# Fitting a helical minibinder to a bacterial mRNA interferase

A proline in a surface loop marks this site on the target, a bacterial mRNA interferase. Its ring offers a nonpolar surface, while the backbone around it offers hydrogen bonds. A short strand and a helix complete the site, which faces a three-helix binder of 64 residues.

Target sequence: MSGLPYQWSVFVVDLDPAVGSEQVGRRPVLVVSREVANAALPVVTALPLTTLREGRRIYPNEVVLPAGTAGLDRDSVVMAHQIRTLSKQRLGALLGRIDDPLLRTAVRAALHVQLDLNS

Starting binder sequence: MDDEFEEFAKKAEKTSAKVLKLQMKQALRRYNSLKKSGDSNSDIAKIALFMFKIYKKAYLKKLQ

Computed backbone of the complex, before any changes:
Amino acid sequence: MSGLPYQWSVFVVDLDPAVGSEQVGRRPVLVVSREVANAALPVVTALPLTTLREGRRIYPNEVVLPAGTAGLDRDSVVMAHQIRTLSKQRLGALLGRIDDPLLRTAVRAALHVQLDLNS
Amino acid sequence: MDDEFEEFAKKAEKTSAKVLKLQMKQALRRYNSLKKSGDSNSDIAKIALFMFKIYKKAYLKKLQ
Repeated sequence: MSGLPYQWSVFVVDLDPAVGSEQVGRRPVLVVSREVANAALPVVTALPLTTLREGRRIYPNEVVLPAGTAGLDRDSVVMAHQIRTLSKQRLGALLGRIDDPLLRTAVRAALHVQLDLNS
Repeated sequence: MDDEFEEFAKKAEKTSAKVLKLQMKQALRRYNSLKKSGDSNSDIAKIALFMFKIYKKAYLKKLQ
């Protein structure tokens, strides 16, 4: 059971309590931290997801995930602007993993936009 | 490359035209954002442009 990779996994977490415009409640999060760091630290770095709603504007620091991706039952949006450090103890149910290389690349590109990561 | 393209085509068959259009638009907006920031890292910008072209092709195929 143990030893499953954290990176690219989608877990359910409780994001309460939160401050201001931060995302709150129980929701899926996508772990993006590299596995060497995940193995060495009691925390992970993750991006919350929200359900894709009709008419929602989607920004360059976000990624649309089709329903079925990583066990998600709805079309969803990964929000790089809501990046969080989370204790591994807060990670709830594992929904699945993103195995699509194009979606992983899109997430990396959204992080570059959000964090201004110039080479 | 042929194997990766084939796997993408399979996933695109399962993706709605609405979502493919959003993915295509996101890829273009991401490319433009990387250019405007003065990012001279052509690798990341080239990848974003490549993704736009892939999603555009898949989207247009759904319209046929």

The binder's second helix crosses that proline, target Pro60, and the strand from Glu62 to Val64. Its first and third helices meet the target helix running from Pro101 to Val113. All structures and binding effects here are computed rather than measured.

Each mutant is made from, and compared with, the reference, meaning the best design so far. Mutations are always in the binder, and they are carried forward only when the mutant becomes the new reference.

## Mutant 1

Phe8 to Gln is paired with Leu22 to Met. Phe8, in the first helix, rests on target Leu102, while Leu22, in the second, grazes target Leu52 and Val64. Against the reference, predicted binding is a tie.

Gln8 only brushes the target, but Met22 packs against target Leu52 and Ile58, and binder Tyr55 settles on target Leu102. These nonpolar contacts may offset the loss of the ring.

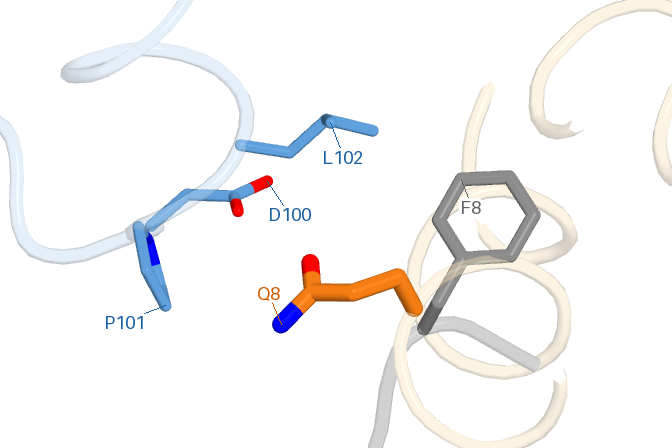
Phe8 to Gln near target Asp100, Pro101 and Leu102, with the old binder laid onto the new pose (old side chain gray, new orange, target residues blue). In every panel, a dashed line is a polar contact in that particular model; the text follows the consensus of the predictions, so the two can differ.

## Mutant 2

Arg30 to Pro comes with Asp39 to Asn. Arg30, in the second helix, hydrogen-bonds to the backbone of target Pro60 and Glu62 and lies against Ala109. Asp39, in a binder loop, skims target Asn118 and Ser119. As a result of these mutations, predicted affinity decreases.

The mutant cannot be placed reliably on the target. Proline donates no hydrogen bonds and tends to break helices, making it the likelier cause.

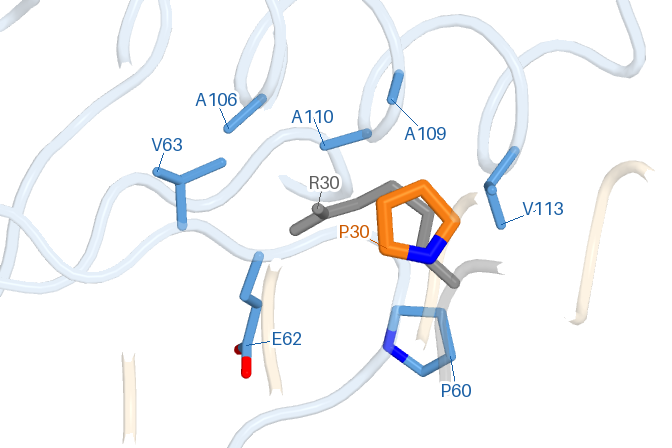
Arg30 to Pro near target Pro60, Glu62 and Ala109.

## Mutant 3

Arg30 to Lys changes the same backbone-binding residue, and Tyr55 to Phe removes a hydroxyl from a third-helix residue lightly touching target Leu102 and Leu103. So altered, the binder is predicted to bind less readily.

No dependable pose emerges. Lysine keeps the charge but lacks arginine's broad hydrogen-bonding group, though this pair alone cannot show which mutation matters.

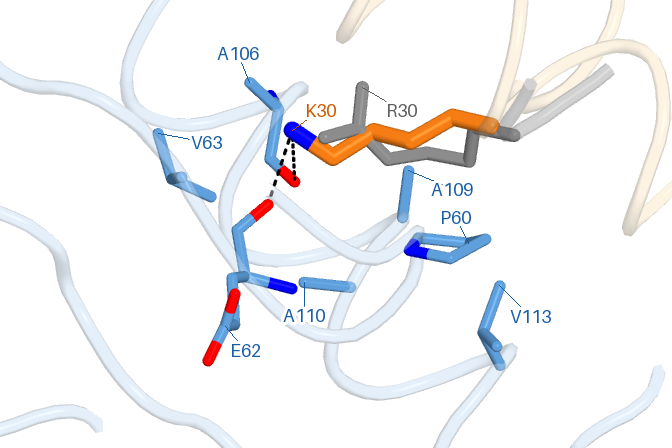
Arg30 to Lys near target Pro60, Glu62 and Ala109.

## Mutant 4

Lys18 to Glu accompanies Ile44 to Met. Lys18, in the second helix, forms a salt bridge with target Glu54, and Ile44, in the third, leans on target His112. The computed comparison with the reference favors neither.

The salt bridge disappears, while Met44 spans target Arg108, Ala109 and His112, and binder Leu34 also reaches that histidine. Either gain and loss cancel, or both are small.

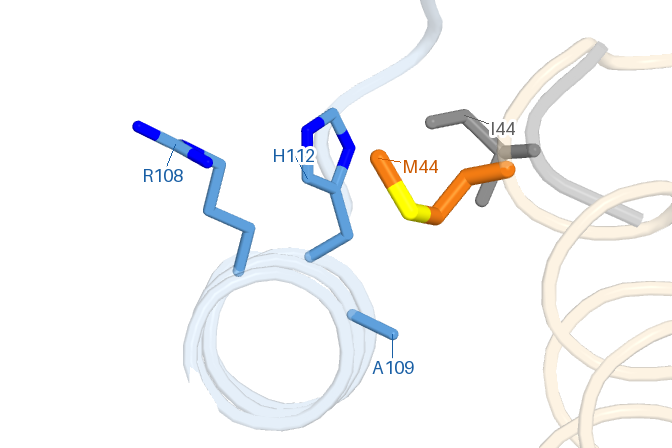
Ile44 to Met beside target Arg108, Ala109 and His112.

## Mutant 5

Gln23 to His and Arg29 to Trp both alter the second helix. Gln23 grazes target Val64, Pro66 and Leu103, and Arg29 hydrogen-bonds to the backbone of target Ile58. With these mutations, modelled affinity falls.

The new contacts are uncertain. Each mutation swaps a flexible side chain for a rigid ring, and either might fit poorly.

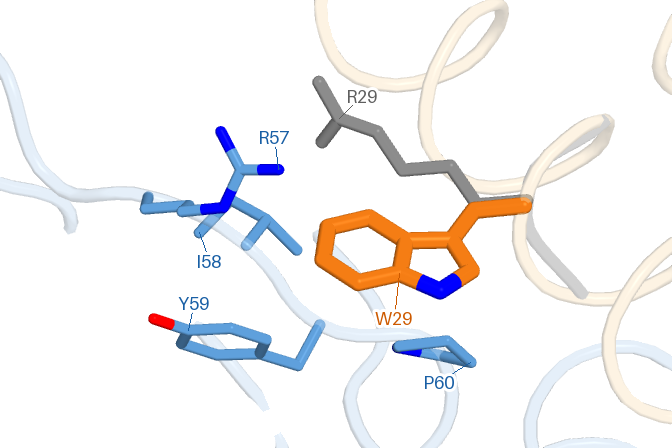
Arg29 to Trp beside target Arg57, Ile58, Tyr59 and Pro60.

## Mutant 6

Gln26 to Ala joins Arg30 to Ser. Gln26, one helical turn from Arg30, packs against target Ile58 and Val63 and hydrogen-bonds to the backbone of Glu62 and Val64, next to the arginine's own backbone contacts. The binder is now expected to bind less readily.

Its placement is unresolved. Both replacements are probably too short to reach the target backbone, but their effects cannot be separated.

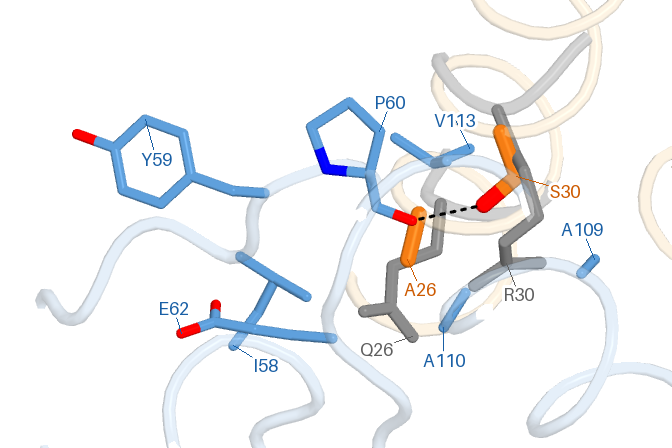
Gln26 to Ala and Arg30 to Ser near target Ile58, Pro60, Glu62 and Ala109.

## Mutant 7

Gln23 to Tyr alone replaces the glutamine that brushes target Val64, Pro66 and Leu103. In predicted binding, the advantage goes to the reference.

There is no trustworthy pose to inspect. Together with mutant 5, the result suggests that position 23 has little room for a ring, however light its original contacts.

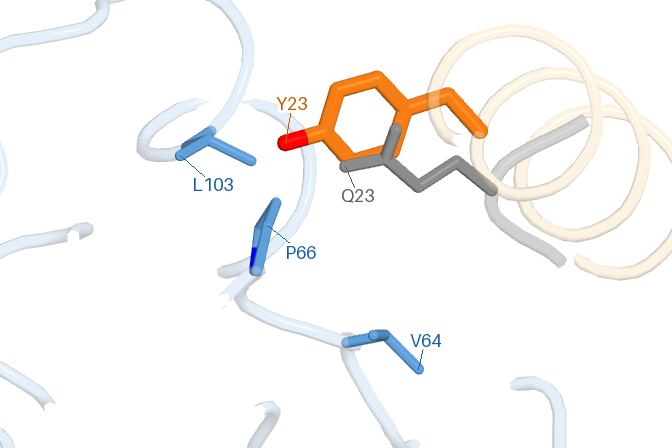
Gln23 to Tyr near target Val64, Pro66 and Leu103.

## Mutant 8

Asp39 to Tyr changes the loop residue that skims target Asn118 and Ser119. After this mutation, computed affinity holds.

The pose is uncertain, so no new contact can be claimed. Tolerance of so different a side chain suggests that this peripheral position contributes little.

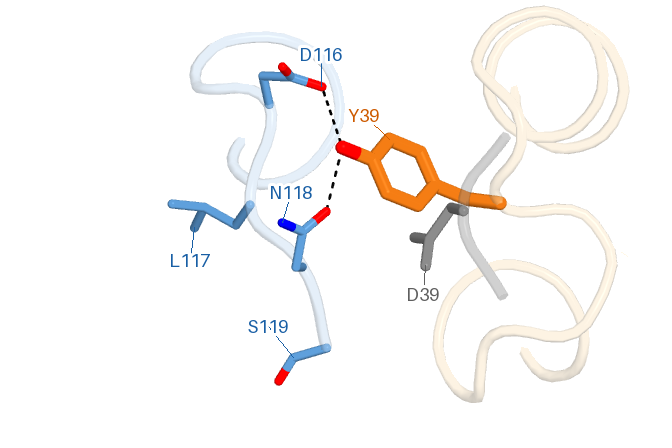
Asp39 to Tyr near target Asp116, Leu117, Asn118 and Ser119.

## Mutant 9

Phe8 to Val is combined with Ser33 to Met. Phe8 contacts target Leu102, and Ser33, in the second helix, sits against target Pro60. The binder is predicted to bind about as before.

Without a reliable pose, contacts cannot explain the tie. As in mutant 1, the ring at position 8 appears replaceable.

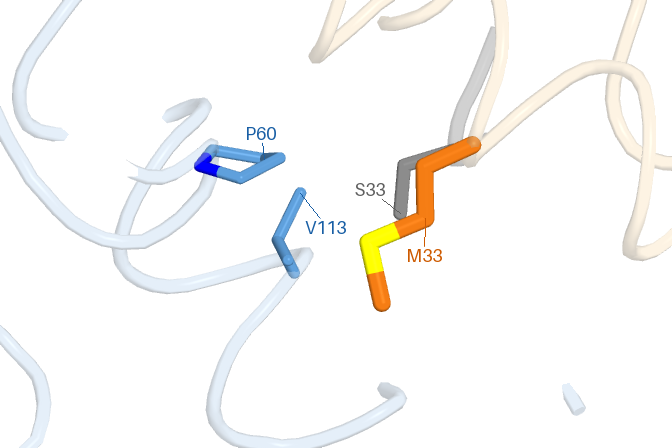
Ser33 to Met near target Pro60 and Val113.

## Mutant 10

Arg30 to Tyr and Asp39 to Tyr replace, respectively, the hydrogen-bond donor to target Pro60 and Glu62 and the light contact with the target's tail. Compared for predicted binding, the reference has the advantage.

The mutant has no well-defined placement. Since Asp39 to Tyr alone is neutral, the change at position 30 is probably responsible.

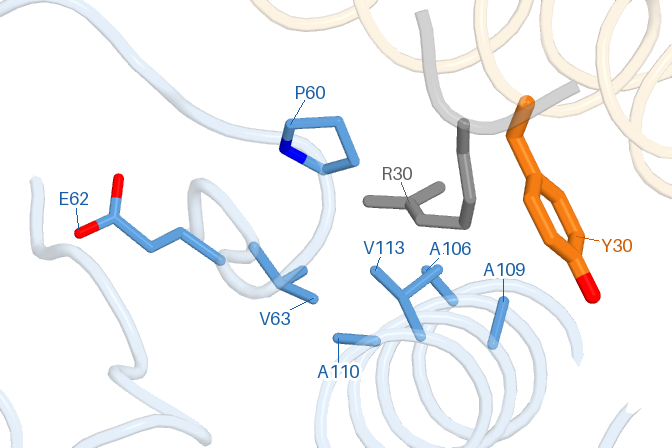
Arg30 to Tyr near target Pro60, Glu62 and Ala109.

## Mutant 11

Lys18 to Ile puts a nonpolar side chain in place of the salt-bridge partner of target Glu54. Expected affinity stays about level.

Ile18 makes no lasting contact with the target. The bridge therefore seems to be worth little, as is common where water competes for exposed charges.

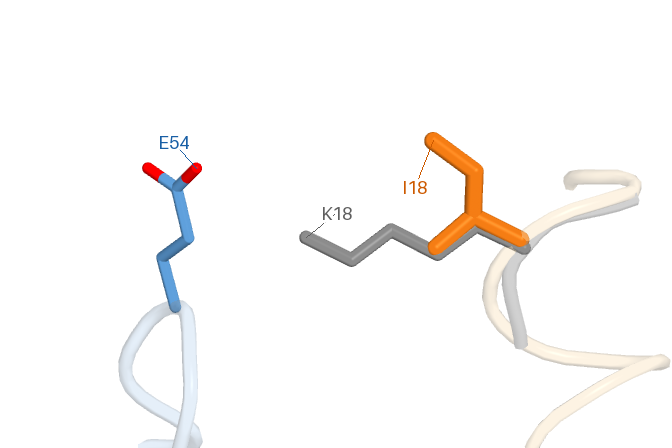
Lys18 to Ile near target Glu54.

## Mutant 12

Arg30 to Lys now appears alone, replacing the group that bonds to the backbone of target Pro60 and Glu62. Carrying this mutation, the binder is modelled as binding less readily.

No secure pose is found. Positive charge is evidently not enough in this reference, which may depend on arginine's reach and its ability to bridge backbone carbonyls. This mutation could also account for mutant 3.

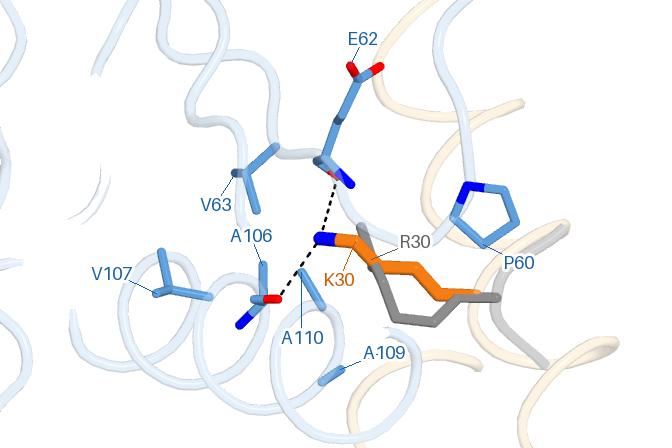
Arg30 to Lys near target Pro60, Glu62, Ala109 and Ala110.

## Mutant 13

Ser33 to Val makes the small polar residue against target Pro60 nonpolar. In predicted binding, the advantage goes to the mutant, which replaces the starting design as the reference.

Val33 touches both Pro60 and Val113 of the target. Binder Arg29 also gains contact with target Pro60, and binder Leu34 with target His112. A compact, branched side chain probably fills the nonpolar space between the target's loop and helix. The longer methionine gives no such gain in mutant 9, although a second mutation clouds that comparison.

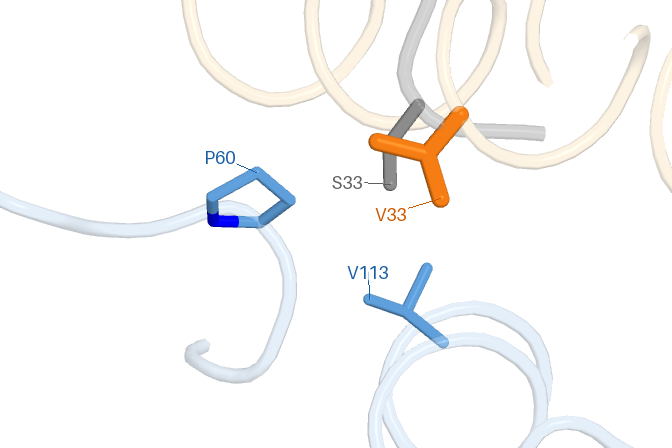
Ser33 to Val near target Pro60 and Val113.

## Mutant 14

Gln26 to Asn is paired with Ile44 to Met. In the current reference, Gln26 lies on target Ile58 and hydrogen-bonds to the backbone of Tyr59, while Ile44 meets target Ala109 and His112. As a result of the pair, predicted affinity increases greatly, and both mutations enter the reference.

Asn26 keeps the glutamine's contacts and adds a hydrogen bond to the backbone of target Glu62. Met44 has the same partners as the isoleucine. Binder Gln23 now packs against target Val64, while binder Arg29 leaves target Pro60. The shorter amide may match the loop's backbone better. That reading fits the earlier tie involving Met44, but neither mutation is tested alone.

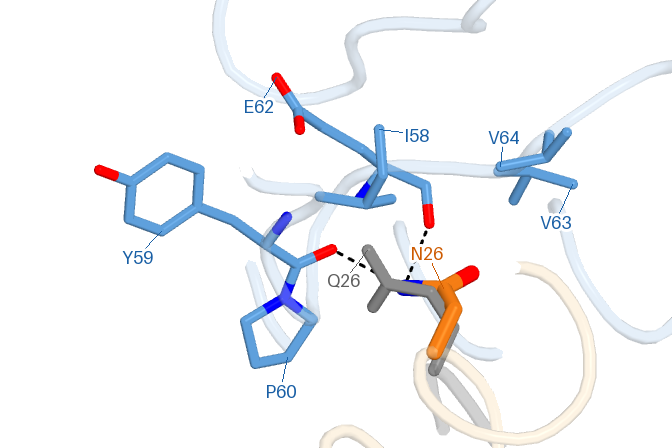
Gln26 to Asn near target Ile58, Tyr59 and Glu62.

## Mutant 15

Lys18 to Arg keeps a positive charge on the residue paired with target Glu54. The binder is expected to bind much as before, and Lys18 stays.

Arg18 only brushes target Leu52, Arg53, Glu54 and Asp75. Once again, the salt bridge appears dispensable.

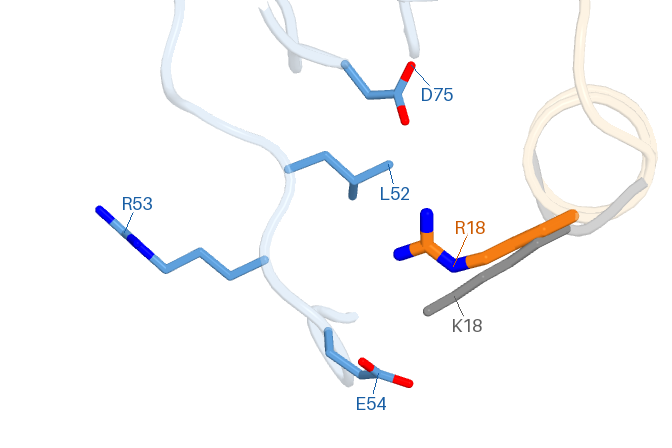
Lys18 to Arg near target Leu52, Arg53, Glu54 and Asp75.

## Mutant 16

Asp43 to Glu and Ala48 to Val alter third-helix residues with no persistent target contact. Against the reference, computed binding favors the mutant, and both mutations are carried forward.

Glu43 remains out of contact, and Val48 just grazes target Ala109. Elsewhere, binder Phe5 and Phe50 gain packing against target Leu102, and binder Met44 against target Arg108. Binder Lys11 loses target Asp100, and binder Leu34 loses target Val113. The mutated residues' own contacts do not explain the gain, which may come from a small shift in how the helices sit.

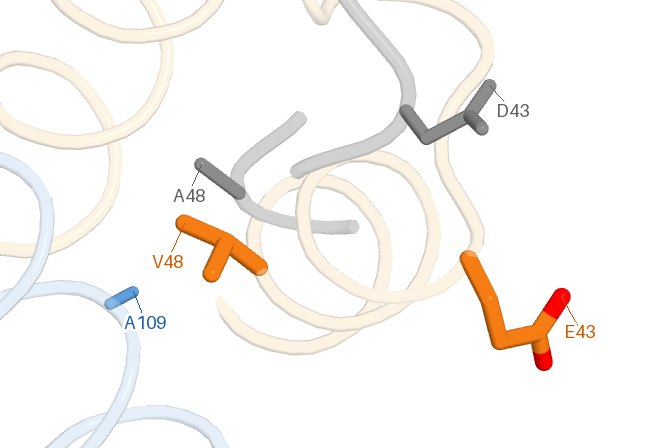
Asp43 to Glu and Ala48 to Val, shown with target Ala109.

## Mutant 17

Asp3 to Glu and Ala9 to Glu change first-helix residues that have no regular partner on the target. With these mutations, modelled affinity holds, and the reference stands.

Neither glutamate engages the target, which probably explains the tie, although binder Met44 picks up target Thr105.

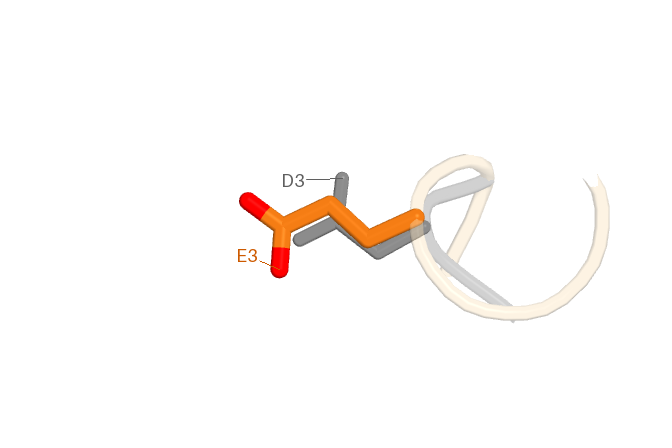
Asp3 to Glu, with no target residue close enough to draw.

## Mutant 18

Lys18 to Arg and Arg30 to Lys now come together. Lys18 pairs with target Glu54, while Arg30 bonds to the backbone of target Pro60 and Glu62 and rests on Pro60 and Ala109. The binder is predicted to bind about as readily as before, so neither mutation is kept.

Arg18 forms a salt bridge with target Asp75. Lys30 retains the bond to target Glu62 and packs against Pro60 and Ala110. The contrast with mutant 12 suggests that the remodelled interface can hold a lysine in place, though the new salt bridge may also compensate. A mutation's effect can depend on the sequence around it.

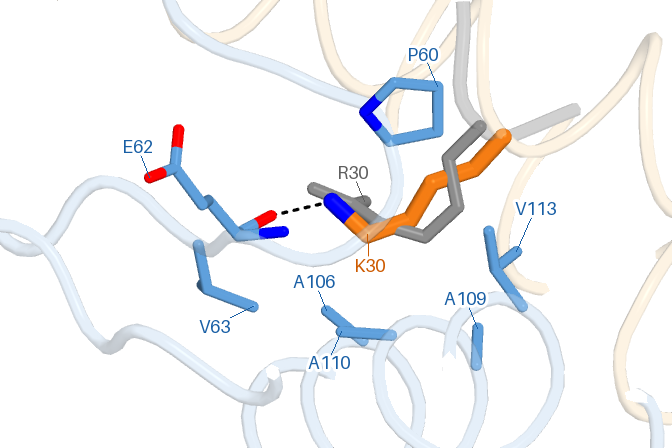
Arg30 to Lys near target Pro60, Glu62 and Ala110.

## Mutant 19

Asn26 to Lys replaces the amide that sits on target Ile58 and bonds to the backbone of Tyr59 and Glu62. As a result, predicted affinity drops sharply, and Asn26 is retained.

The mutant cannot be positioned with confidence. A long, charged side chain probably neither fits this space nor reproduces the amide's hydrogen bonds.

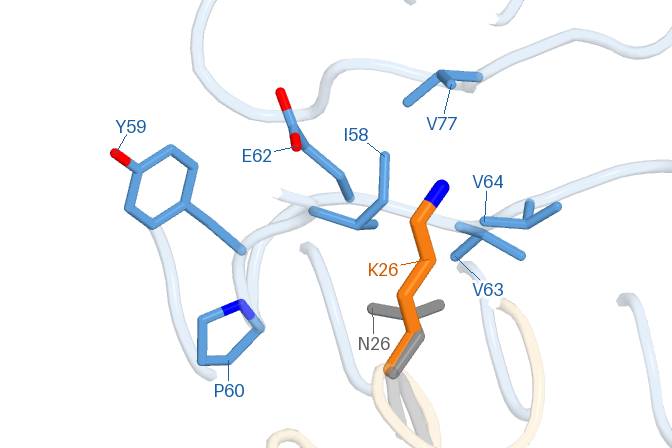
Asn26 to Lys, laid onto the reference pose, near target Ile58, Tyr59 and Glu62.

## What the target asks of a binder

The best design is mutant 16, which is predicted to bind far better than the start and has a confidently modelled interface. It carries Gln26 to Asn, Ser33 to Val, Asp43 to Glu, Ile44 to Met and Ala48 to Val.

Final binder sequence: MDDEFEEFAKKAEKTSAKVLKLQMKNALRRYNVLKKSGDSNSEMAKIVLFMFKIYKKAYLKKLQ

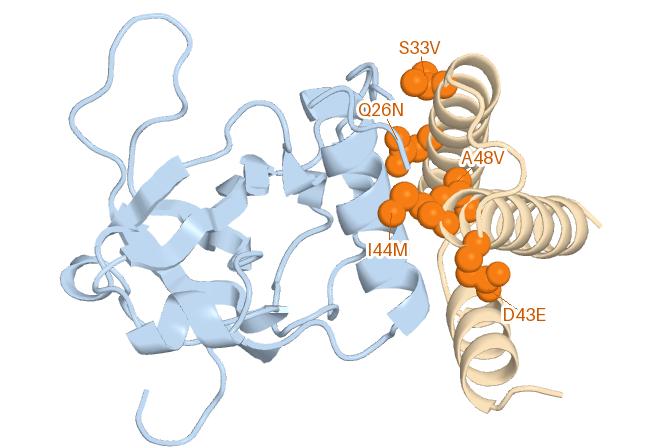
The final complex, with the target pale blue, the binder pale orange and side chains that differ from the start as orange spheres.

The predictions favor an interface centered on binder positions 26, 30 and 33, along one face of the second helix. Position 26 suits a short amide that bonds to the backbone of target Tyr59 and Glu62. Position 30 suits a long hydrogen-bond donor, most dependably arginine, with lysine matching it only in the later design alongside Arg18. Position 33 suits a compact nonpolar residue between target Pro60 and Val113, and valine there is the only gain traced to a single mutation.

Along the target helix, the favored design offers nonpolar packing. Binder Met44 covers target Arg108, Ala109 and His112, and binder Phe5, Phe8, Ile47, Phe50 and Met51 gather around target Leu102, although their separate contributions are untested. Glu43 and Val48 in the binder are favored as a pair, while positions 3, 8, 9, 18 and 39 appear tolerant.

The predictions argue against a ring at binder position 23 and lysine at 26. On the evidence of double mutants, they also disfavor proline, serine or tyrosine at 30, and possibly tryptophan at 29.